Scientist: One target phenylalanine sits among leucine, methionine and phenylalanine side chains from a 66-residue minibinder. The target is a bacterial glycosyl hydrolase family 32 N-terminal domain-containing protein.

Target: MTFEKVGTGPILAASLHEPFLVGDAFVAVFGGVYHMWYIYGQRWLDHCQEDEAQRVYKIAHATSMDGLLWVRESRPIIPDKLNPNECQALPTVIRHKGAYHMYFCFREATGFRNDRTRSYRIGYAWSTDLAAWTRADSEVGIDVSDNGWDSEMMCYPHVFHCDDDVFMLYNGNEFGRHGFGLAKLCQ

Starting binder: MRLKKMPPILRELLAEEENTALKLVGSYSVEEDGRSKYYFYMQDEDGKIFAFVLSRDKITLLGVTD

Co-folded model of the target and the binder:
């Protein structure tokens, strides 16, 4: 399998409303339309008592009719749970039983490397129209374990169908250094 | 939608000496013999690619490439 570059530059780049990085793209086709969920750097936290400046990331959305020309919604689409500095990452989206379901991981902007209460957890939001999203993290059904490879964080979720079932791959502690796991929808 | 964790898979899939720092880098599904199979690829810190398949709620290691 061989890939060729399309065009001479990035498909999406930083913009006025998404100024400091774009990444973590997840693409799916729903209703004949290409949808991309991604993250962007919303702002820097310059005076945060960390050795390095920290960036706040939020999930955003774009659509395309051909996978090449993308129209951005140009706003964060997932409400914050923790506080305005919540960092959101790696959106993954699936359609199931007439609704759209997004999983992602989220954390505090600072102190997350040394404090498990500030580190990545799996977040969840649903939508009926891919425009309005309702955040409902309590409906995820899984969380960090008391001990072991996923006791400090859970991150980098990826949901998919296999036959009639829905599964999620995810990483655990130290941003995946200690392996990956599998979860399955209980219905 | 409520998920449940499946039994820990990594320790049963890899030799003891293999790197466990694996992140998903690609996946696809196919229909084979009337059922879905989900292929997914994990990459370690050295760039080595581990290929897996999920079928019938079971993950199998297919191979490793550089």
């Amino acid at each position: 399998m061989t890939f060729e570059k399309v065009g001479t530059g990035p498909i999406l780049a930083a913009s006025l409303h998404e100024p400091f990085l774009v990444g973590d793209a997840f693409v799916a086709v729903f209703g004949g339309v290409y949808h991309m969920w991604y993250i962007y750097g919303q702002r820097w936290l310059d005076h945060c008592q960390e050795d390095e400046a920290q960036r706040v990331y939020k999930i955003a959305h774009a659509t395309s009719m051909d996978g090449l020309l993308w129209v951005r919604e140009s706003r964060p689409i997932i409400p914050d749970k923790l506080n305005p500095n919540e960092c959101q990452a790696l959106p993954t989206v699936i359609r199931h039983k007439g609704a759209y379901h997004m999983y992602f991981c989220f954390r505090e902007a600072t102190g997350f490397r040394n404090d498990r209460t500030r580190s990545y957890r799996i977040g969840y939001a649903w939508s009926t129209d891919l425009a309005a999203w309702t955040r409902a993290d309590s409906e995820v059904g899984i969380d960090v374990s008391d001990n072991g490879w996923d006791s400090e964080m859970m991150c980098y979720p990826h949901v998919f169908h296999c036959d009639d079932d829905v599964f999620m791959l995810y990483n655990g502690n130290e941003f995946g250094r200690h392996g990956f796991g599998l979860a399955k929808l209980c219905q | 939608m409520r998920l449940k964790k499946m039994p820990p898979i990594l320790r049963e899939l890899l030799a003891e000496e293999e790197n466990t720092a694996l992140k998903l880098v690609g996946s696809y599904s196919v229909e084979e013999d009337g059922r879905s199979k989900y292929y997914f690829y994990m990459q370690d810190e050295d760039g080595k690619i581990f290929a897996f398949v999920l079928s019938r709620d079971k993950i199998t290691l297919l191979g490793v490439t550089d």

Colleague: The structures and binding effects may be plausible, but all are computed, not measured. Each mutant is compared with the template, the best design so far. Residues we mention up to position 66 are the binder's; higher ones are the target's.

Scientist: Binder Lys5 touches target Ile142, Ser145 and Met154 and pairs with Asp150, while Leu22 rests on that phenylalanine, Phe180. Is arginine in place of Lys5, with lysine in place of Leu22, bad news for binding?

Colleague: Neither good nor bad, as predicted, so the template stays. Arginine keeps the salt bridge and hydrogen-bonds to Tyr170, perhaps offsetting the packing lost at both positions.

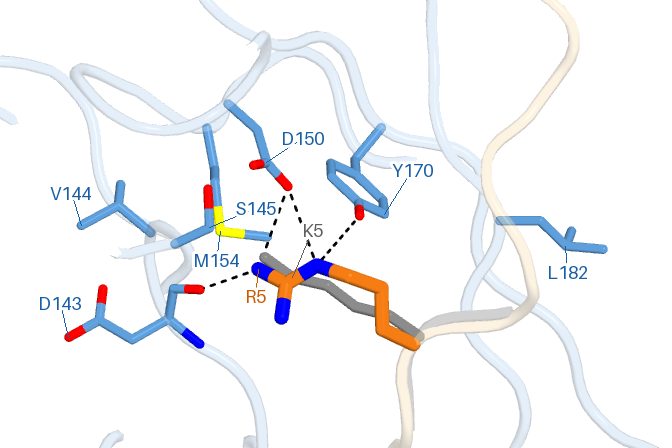
Arginine (orange) in place of Lys5 (gray), with target Asp150 and Tyr170 in blue. The close-ups each come from a single predicted structure, whose polar contacts are dashed; the text follows the consensus of the predictions, so the two can differ.

Scientist: Arg2 hydrogen-bonds to Ser138, Ser36 touches Cys162 and Asp163, and Asp57 pairs with Lys184. Your verdict on isoleucine, asparagine and arginine in their respective places?

Colleague: Looser, by prediction. The Ser138 bond and position 36's contact with Cys162 disappear. Arg57 pairs with Asp165 but may repel Lys184.

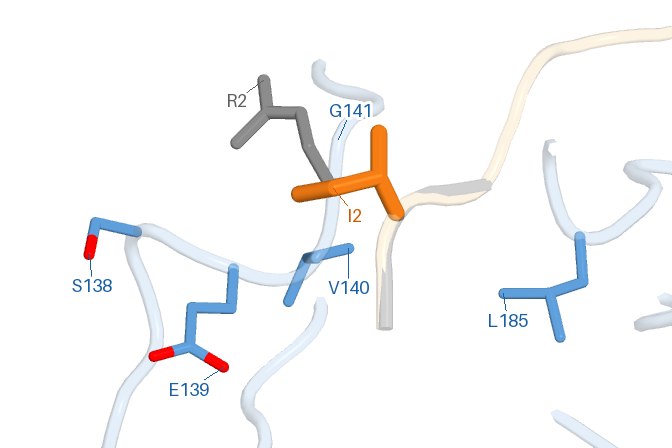
Isoleucine in place of Arg2, with target Ser138, Glu139 and Gly141.

Scientist: Lys4 pairs backbones with Lys184, and Leu54 lies against Phe160 and Phe167. Characterise arginine in place of Lys4 with serine in place of Leu54.

Colleague: Strongly unfavourable in the model, with no reliable bound arrangement. Small, polar serine probably cannot cover those aromatic rings, though neither change is isolated.

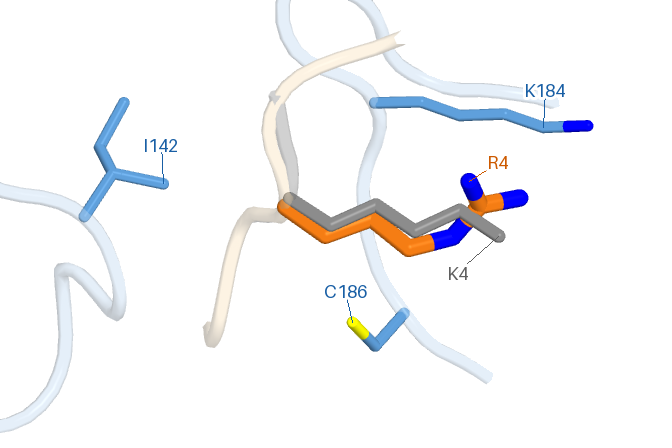
Arginine in place of Lys4, with target Lys184 and Cys186.

Scientist: Lys4 also touches Cys186, and Ile59 meets Leu182. Is glutamate in place of Lys4, with tryptophan in place of Ile59, an upgrade?

Colleague: No, a predicted downgrade. Both keep their contacts and tryptophan adds Phe160, while Ile9 leaves Leu182. The contacts offer no clear explanation.

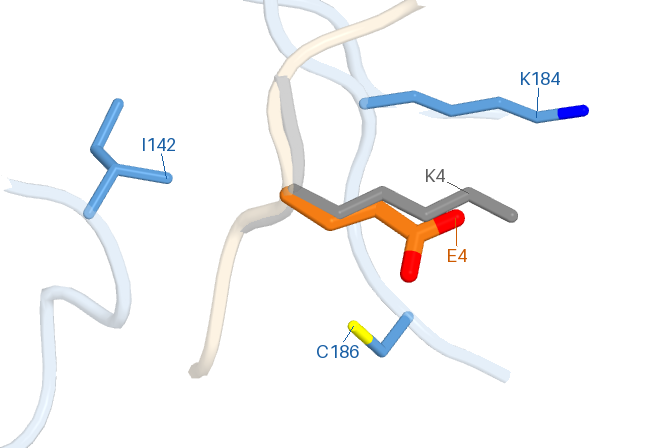
Glutamate in place of Lys4, with target Lys184 and Cys186.

Scientist: Arg35 forms a salt bridge with Asp163, and Met42 touches Phe180. Is leucine in place of each bad news?

Colleague: Yes, predicted binding weakens. Leu42 still meets Phe180, but uncharged Leu35 only grazes Asp163, so the missing bridge may contribute.

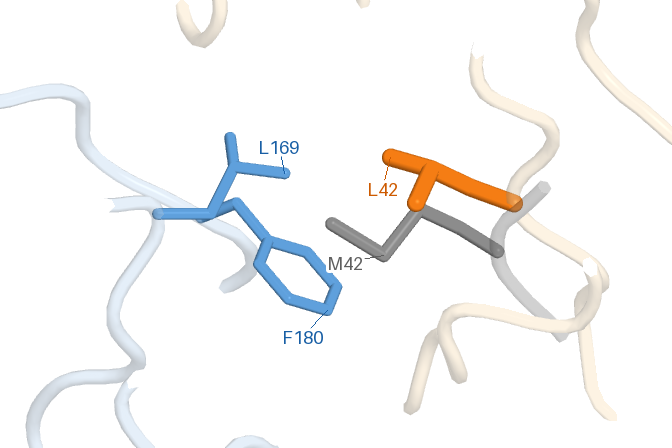
Leucine in place of Met42, with target Leu169 and Phe180.

Scientist: Arg2 bonds to Ser138's backbone, and Ile9, in a loop, leans on Leu182. With lysine in place of Arg2 and asparagine in place of Ile9, is binding tighter, looser or the same?

Colleague: Much tighter, as modelled, and this becomes the template. Lys2 adds a backbone bond with Glu139. Asn9 meets Trp149 and hydrogen-bonds to the backbones of His178 and Phe180, while Leu10 pairs backbones with Phe180. The amide plausibly fastens the loop, though either change could contribute.

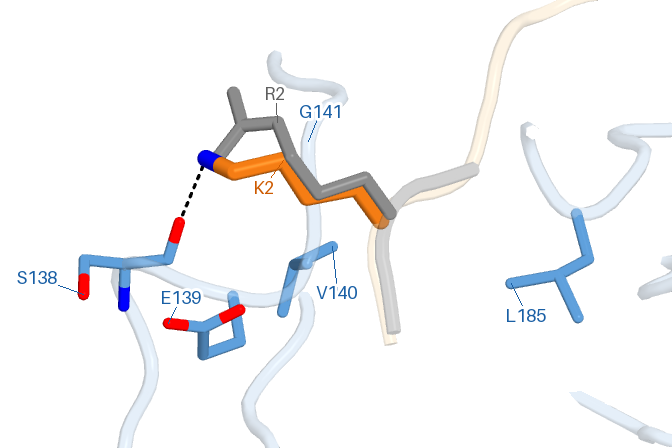
Lysine in place of Arg2, with target Ser138, Glu139 and Gly141.

Scientist: Met6 contacts Phe167 and Leu182 through Lys184, while Glu18 grazes Arg177. Characterise leucine in place of Met6 with lysine in place of Glu18.

Colleague: Neutral: predicted binding is about the same. Leucine loses only Ala183, apparently filling much the same hydrophobic space, and Lys18 remains peripheral.

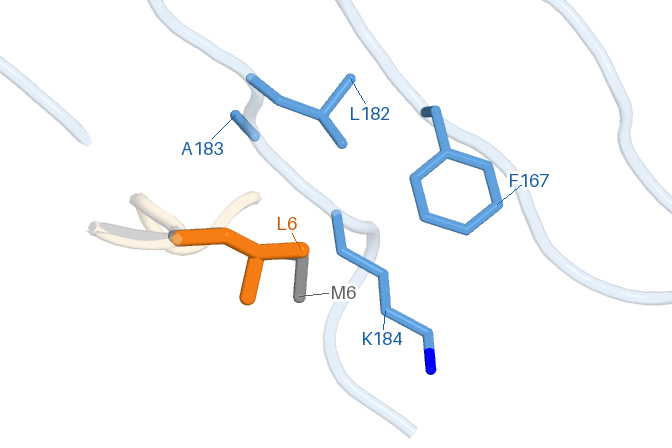
Leucine in place of Met6, with target Phe167 and Ala183.

Scientist: On the binder's strands, Lys37 skims Cys162, Phe40 covers Leu169, and Phe52 meets Phe180. Are arginine, histidine and arginine in their respective places an upgrade?

Colleague: No, a large predicted downgrade, leaving no trustworthy complex. Polar and charged replacements for the phenylalanines probably suit this hydrophobic patch poorly.

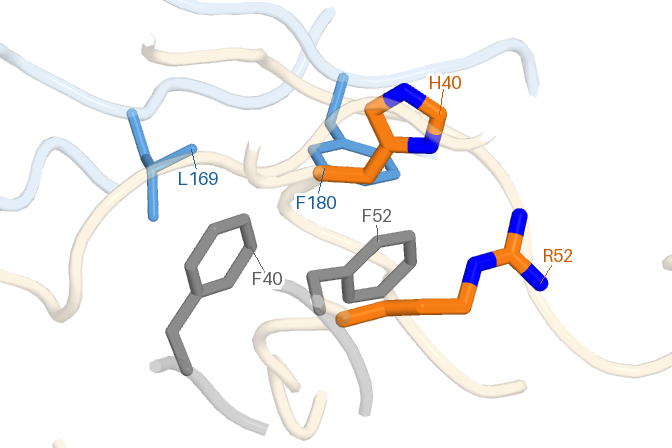
Histidine in place of Phe40 and arginine in place of Phe52, laid onto the template's pose, with target Leu169 and Phe180.

Scientist: Asn9 and Leu10 bond to Phe180's backbone, and Asp57 pairs with Lys184. Is it bad news to put isoleucine, valine and glutamine in their respective places?

Colleague: Yes, very bad for predicted binding. Ile9 finds no lasting contact, Val10 loses the backbone bond, and Gln57 trades the salt bridge for a hydrogen bond. An unfastened loop is a likely contributor.

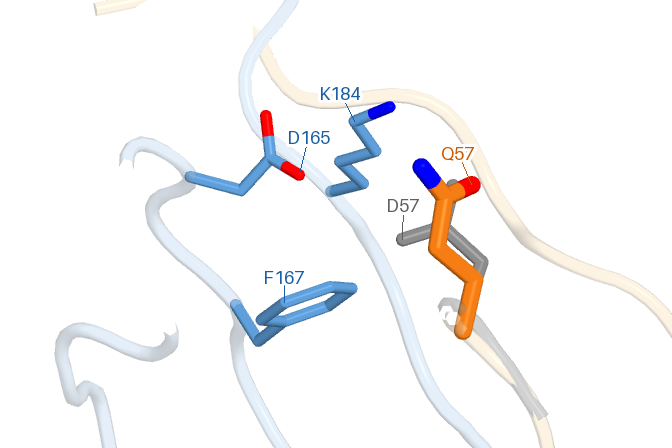
Glutamine in place of Asp57, with target Asp165, Phe167 and Lys184.

Scientist: Met6 lies along Leu182 through Lys184, and Thr20 brushes Gly176 and Arg177. Your verdict on leucine in place of Met6 with serine in place of Thr20?

Colleague: About the same, by prediction. Leucine retains the backbone bond with Leu182 and serine stays at the fringe, so both seem tolerated. Neither carries forward here.

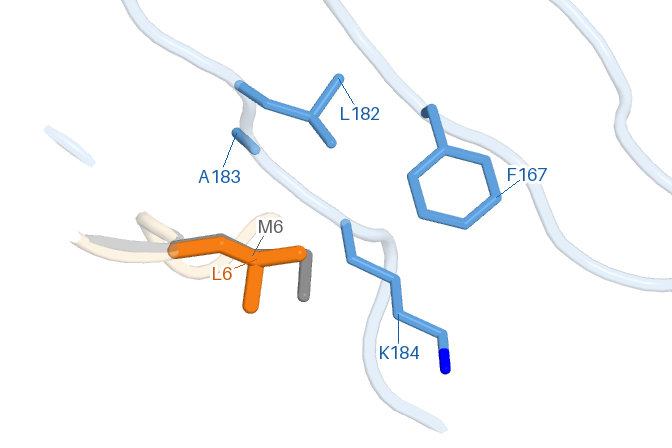
Leucine in place of Met6, with target Leu182 and Lys184.

Scientist: Met1 touches His96, His101 and Leu185, Lys37 skims Cys162, and Phe40 covers Leu169. Characterise isoleucine, histidine and arginine in their respective places.

Colleague: Very unfavourable: predicted binding suffers, and the binder cannot be placed with confidence. A charge against Leu169 is one suspect, consistent with the other mutant lacking Phe40, though both also change Lys37.

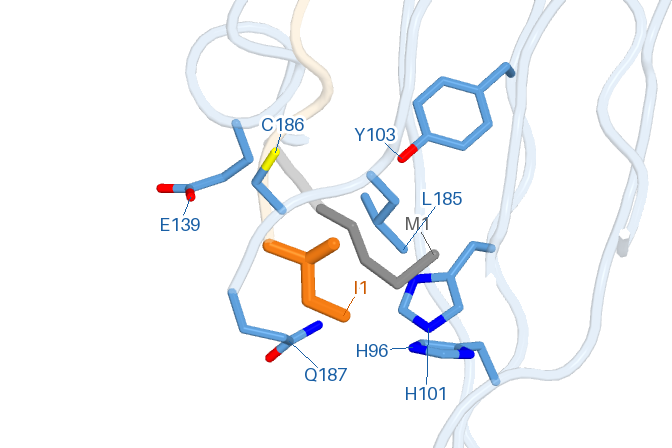
Isoleucine in place of Met1, with target His96, His101 and Leu185.

Scientist: Arg11 rests on His178 and Gly179, and Met6 on Leu182 and its neighbours. Is glutamine in place of Arg11, with leucine in place of Met6, an upgrade?

Colleague: No, a computed downgrade. Gln11 loses His178, and Leu6 no longer packs against Leu182 or Ala183. Since leucine is tolerated in other mutants, glutamine or the combination may be responsible.

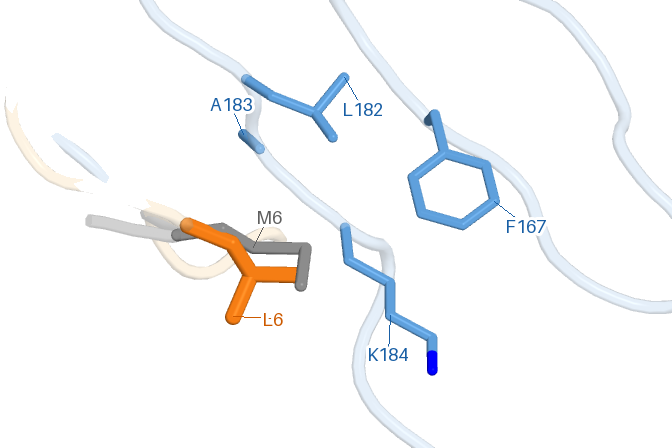
Leucine in place of Met6, with target Leu182 and Ala183.

Scientist: Met1 contacts His96 and His101, Lys5 bonds to Asp143, Ser145 and Asp150, and Ala21 touches Gly176. Are valine, threonine and glutamine in their respective places bad news?

Colleague: Yes, predicted binding falls sharply. Gln21 gains Phe175, but Val1 leaves both histidines and Thr5 loses those polar bonds. Short, uncharged threonine probably cannot stand in for lysine, though its share of the loss is unknown.

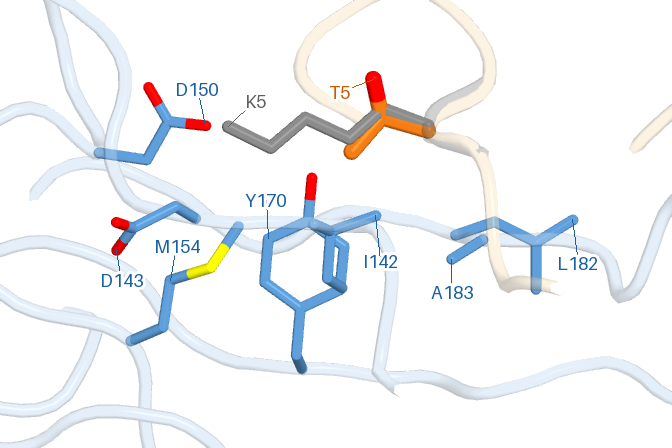
Threonine in place of Lys5, with target Asp143, Asp150 and Tyr170.

Scientist: Lys2 bonds to Ser138 and Glu139, and Leu3 nestles among Tyr103, Ile142 and Met168. With isoleucine in place of Lys2 and phenylalanine in place of Leu3: tighter, looser or the same?

Colleague: About the same in the model. Phe3 also reaches Val166 and Phe167, while Ile2 loses both those bonds. The effects may cancel.

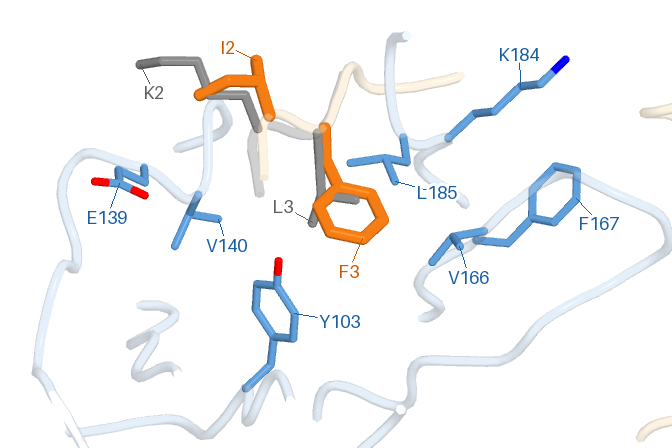
Phenylalanine in place of Leu3 and isoleucine in place of Lys2, with target Tyr103, Glu139 and Phe167.

Scientist: Pro7 has no stable target contact, Arg11 touches His178 and Gly179, and Thr20 brushes Arg177. Characterise serine in place of both Pro7 and Thr20, with glutamine in place of Arg11.

Colleague: Favourable: predicted binding improves, and this becomes the template. Ser7 hydrogen-bonds to Leu182's backbone through both its own backbone and its hydroxyl, whereas proline has no donor to offer. Gln11 bonds to Gly179's backbone, and Ser20 stays marginal. Ser7 is the likeliest contributor, since the other changes bring no gain in earlier combinations, but it is not isolated.

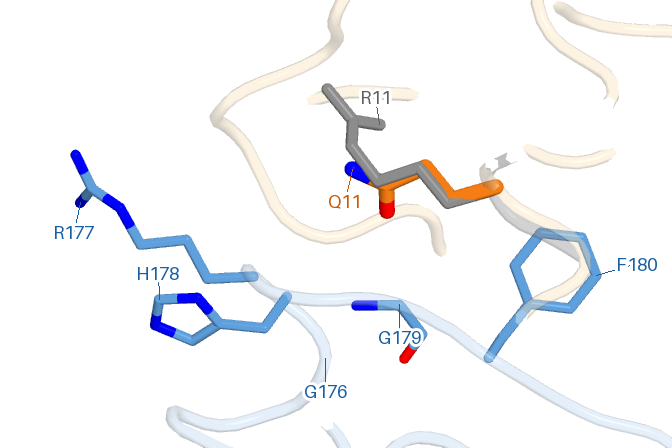
Glutamine in place of Arg11, with target His178 and Gly179.

Scientist: Met1 lies against the two histidines, while Glu18 and Ser20 graze Arg177. Are aspartate, isoleucine and glycine in their respective places an upgrade?

Colleague: No, a predicted sideways move. Asp1 leaves the histidines but forms a salt bridge with Lys97, which may compensate. Ile18 and Gly20 make little or no contact.

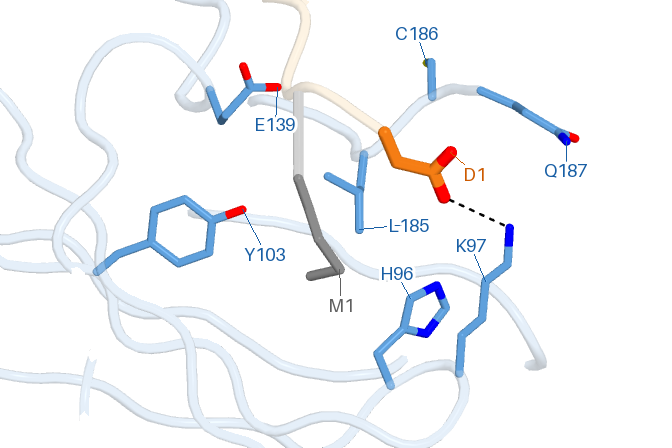
Aspartate in place of Met1, with target His96, Lys97 and Leu185.

Scientist: Ser7 bonds to Leu182, Asn9 to His178 and Phe180, and Ala21 touches Gly176. Are leucine, phenylalanine and leucine in their respective places bad news?

Colleague: Yes, expected binding is far weaker. Leu21 keeps Gly176, but Leu7 loses steady contact, Phe9 merely leans on Leu182, and Leu10 and Gln11 lose their hydrogen bonds. Hydrophobic bulk apparently cannot replace this loop's polar network.

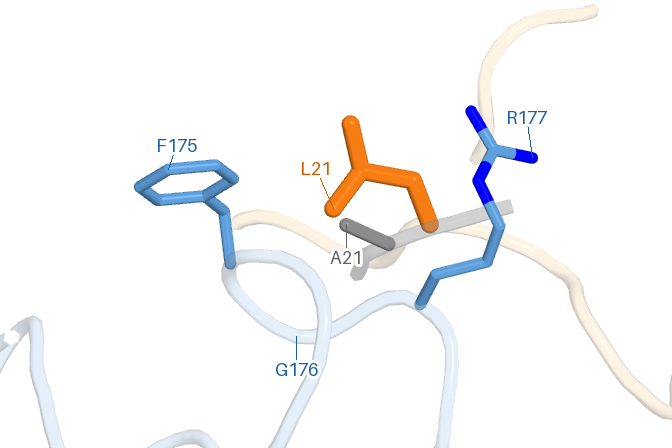
Leucine in place of Ala21, with target Phe175, Gly176 and Arg177.

Scientist: Which design is best overall?

Colleague: The one carrying Lys2, Ser7, Asn9, Gln11 and Ser20. It is predicted to bind far better than the start, with a confidently modelled interface.

Its sequence: MKLKKMSPNLQELLAEEENSALKLVGSYSVEEDGRSKYYFYMQDEDGKIFAFVLSRDKITLLGVTD

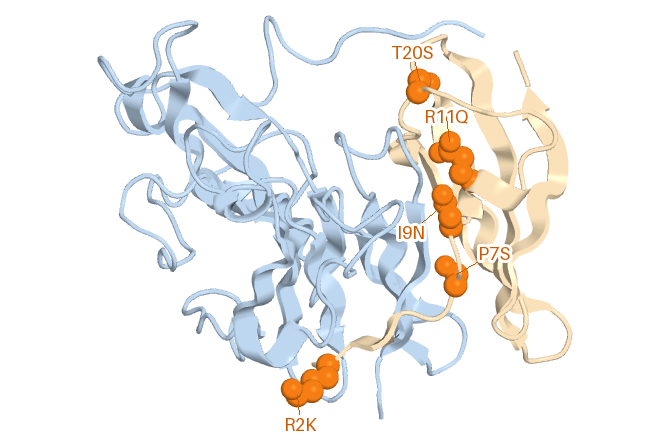
The final complex, with the target pale blue, the binder pale orange and side chains that differ from the start as orange spheres.

Scientist: What does this target want from a binder?

Colleague: The predictions favor an extended segment hydrogen-bonded along the target backbone from His178 to Cys186. Small polar side chains, serine at binder position 7 and asparagine at 9, appear to suit it, with Leu10 alongside. They also favor a long positive side chain at 5 for Asp150, leucine or phenylalanine at 3, and methionine or leucine at 6.

On the binder's strands, they favor hydrophobic residues at 40, 52 and 54 over the target's Leu169, Phe180, Phe160 and Phe167, flanked by salt bridges from Arg35 to Asp163 and Asp57 to Lys184. Positions 18 and 20 seem permissive. Because the changes come in groups, these preferences are inferences, but they suggest avoiding polar residues over the hydrophobic patch, bulky hydrophobic ones at 7 and 9, and the loss of those charge pairs.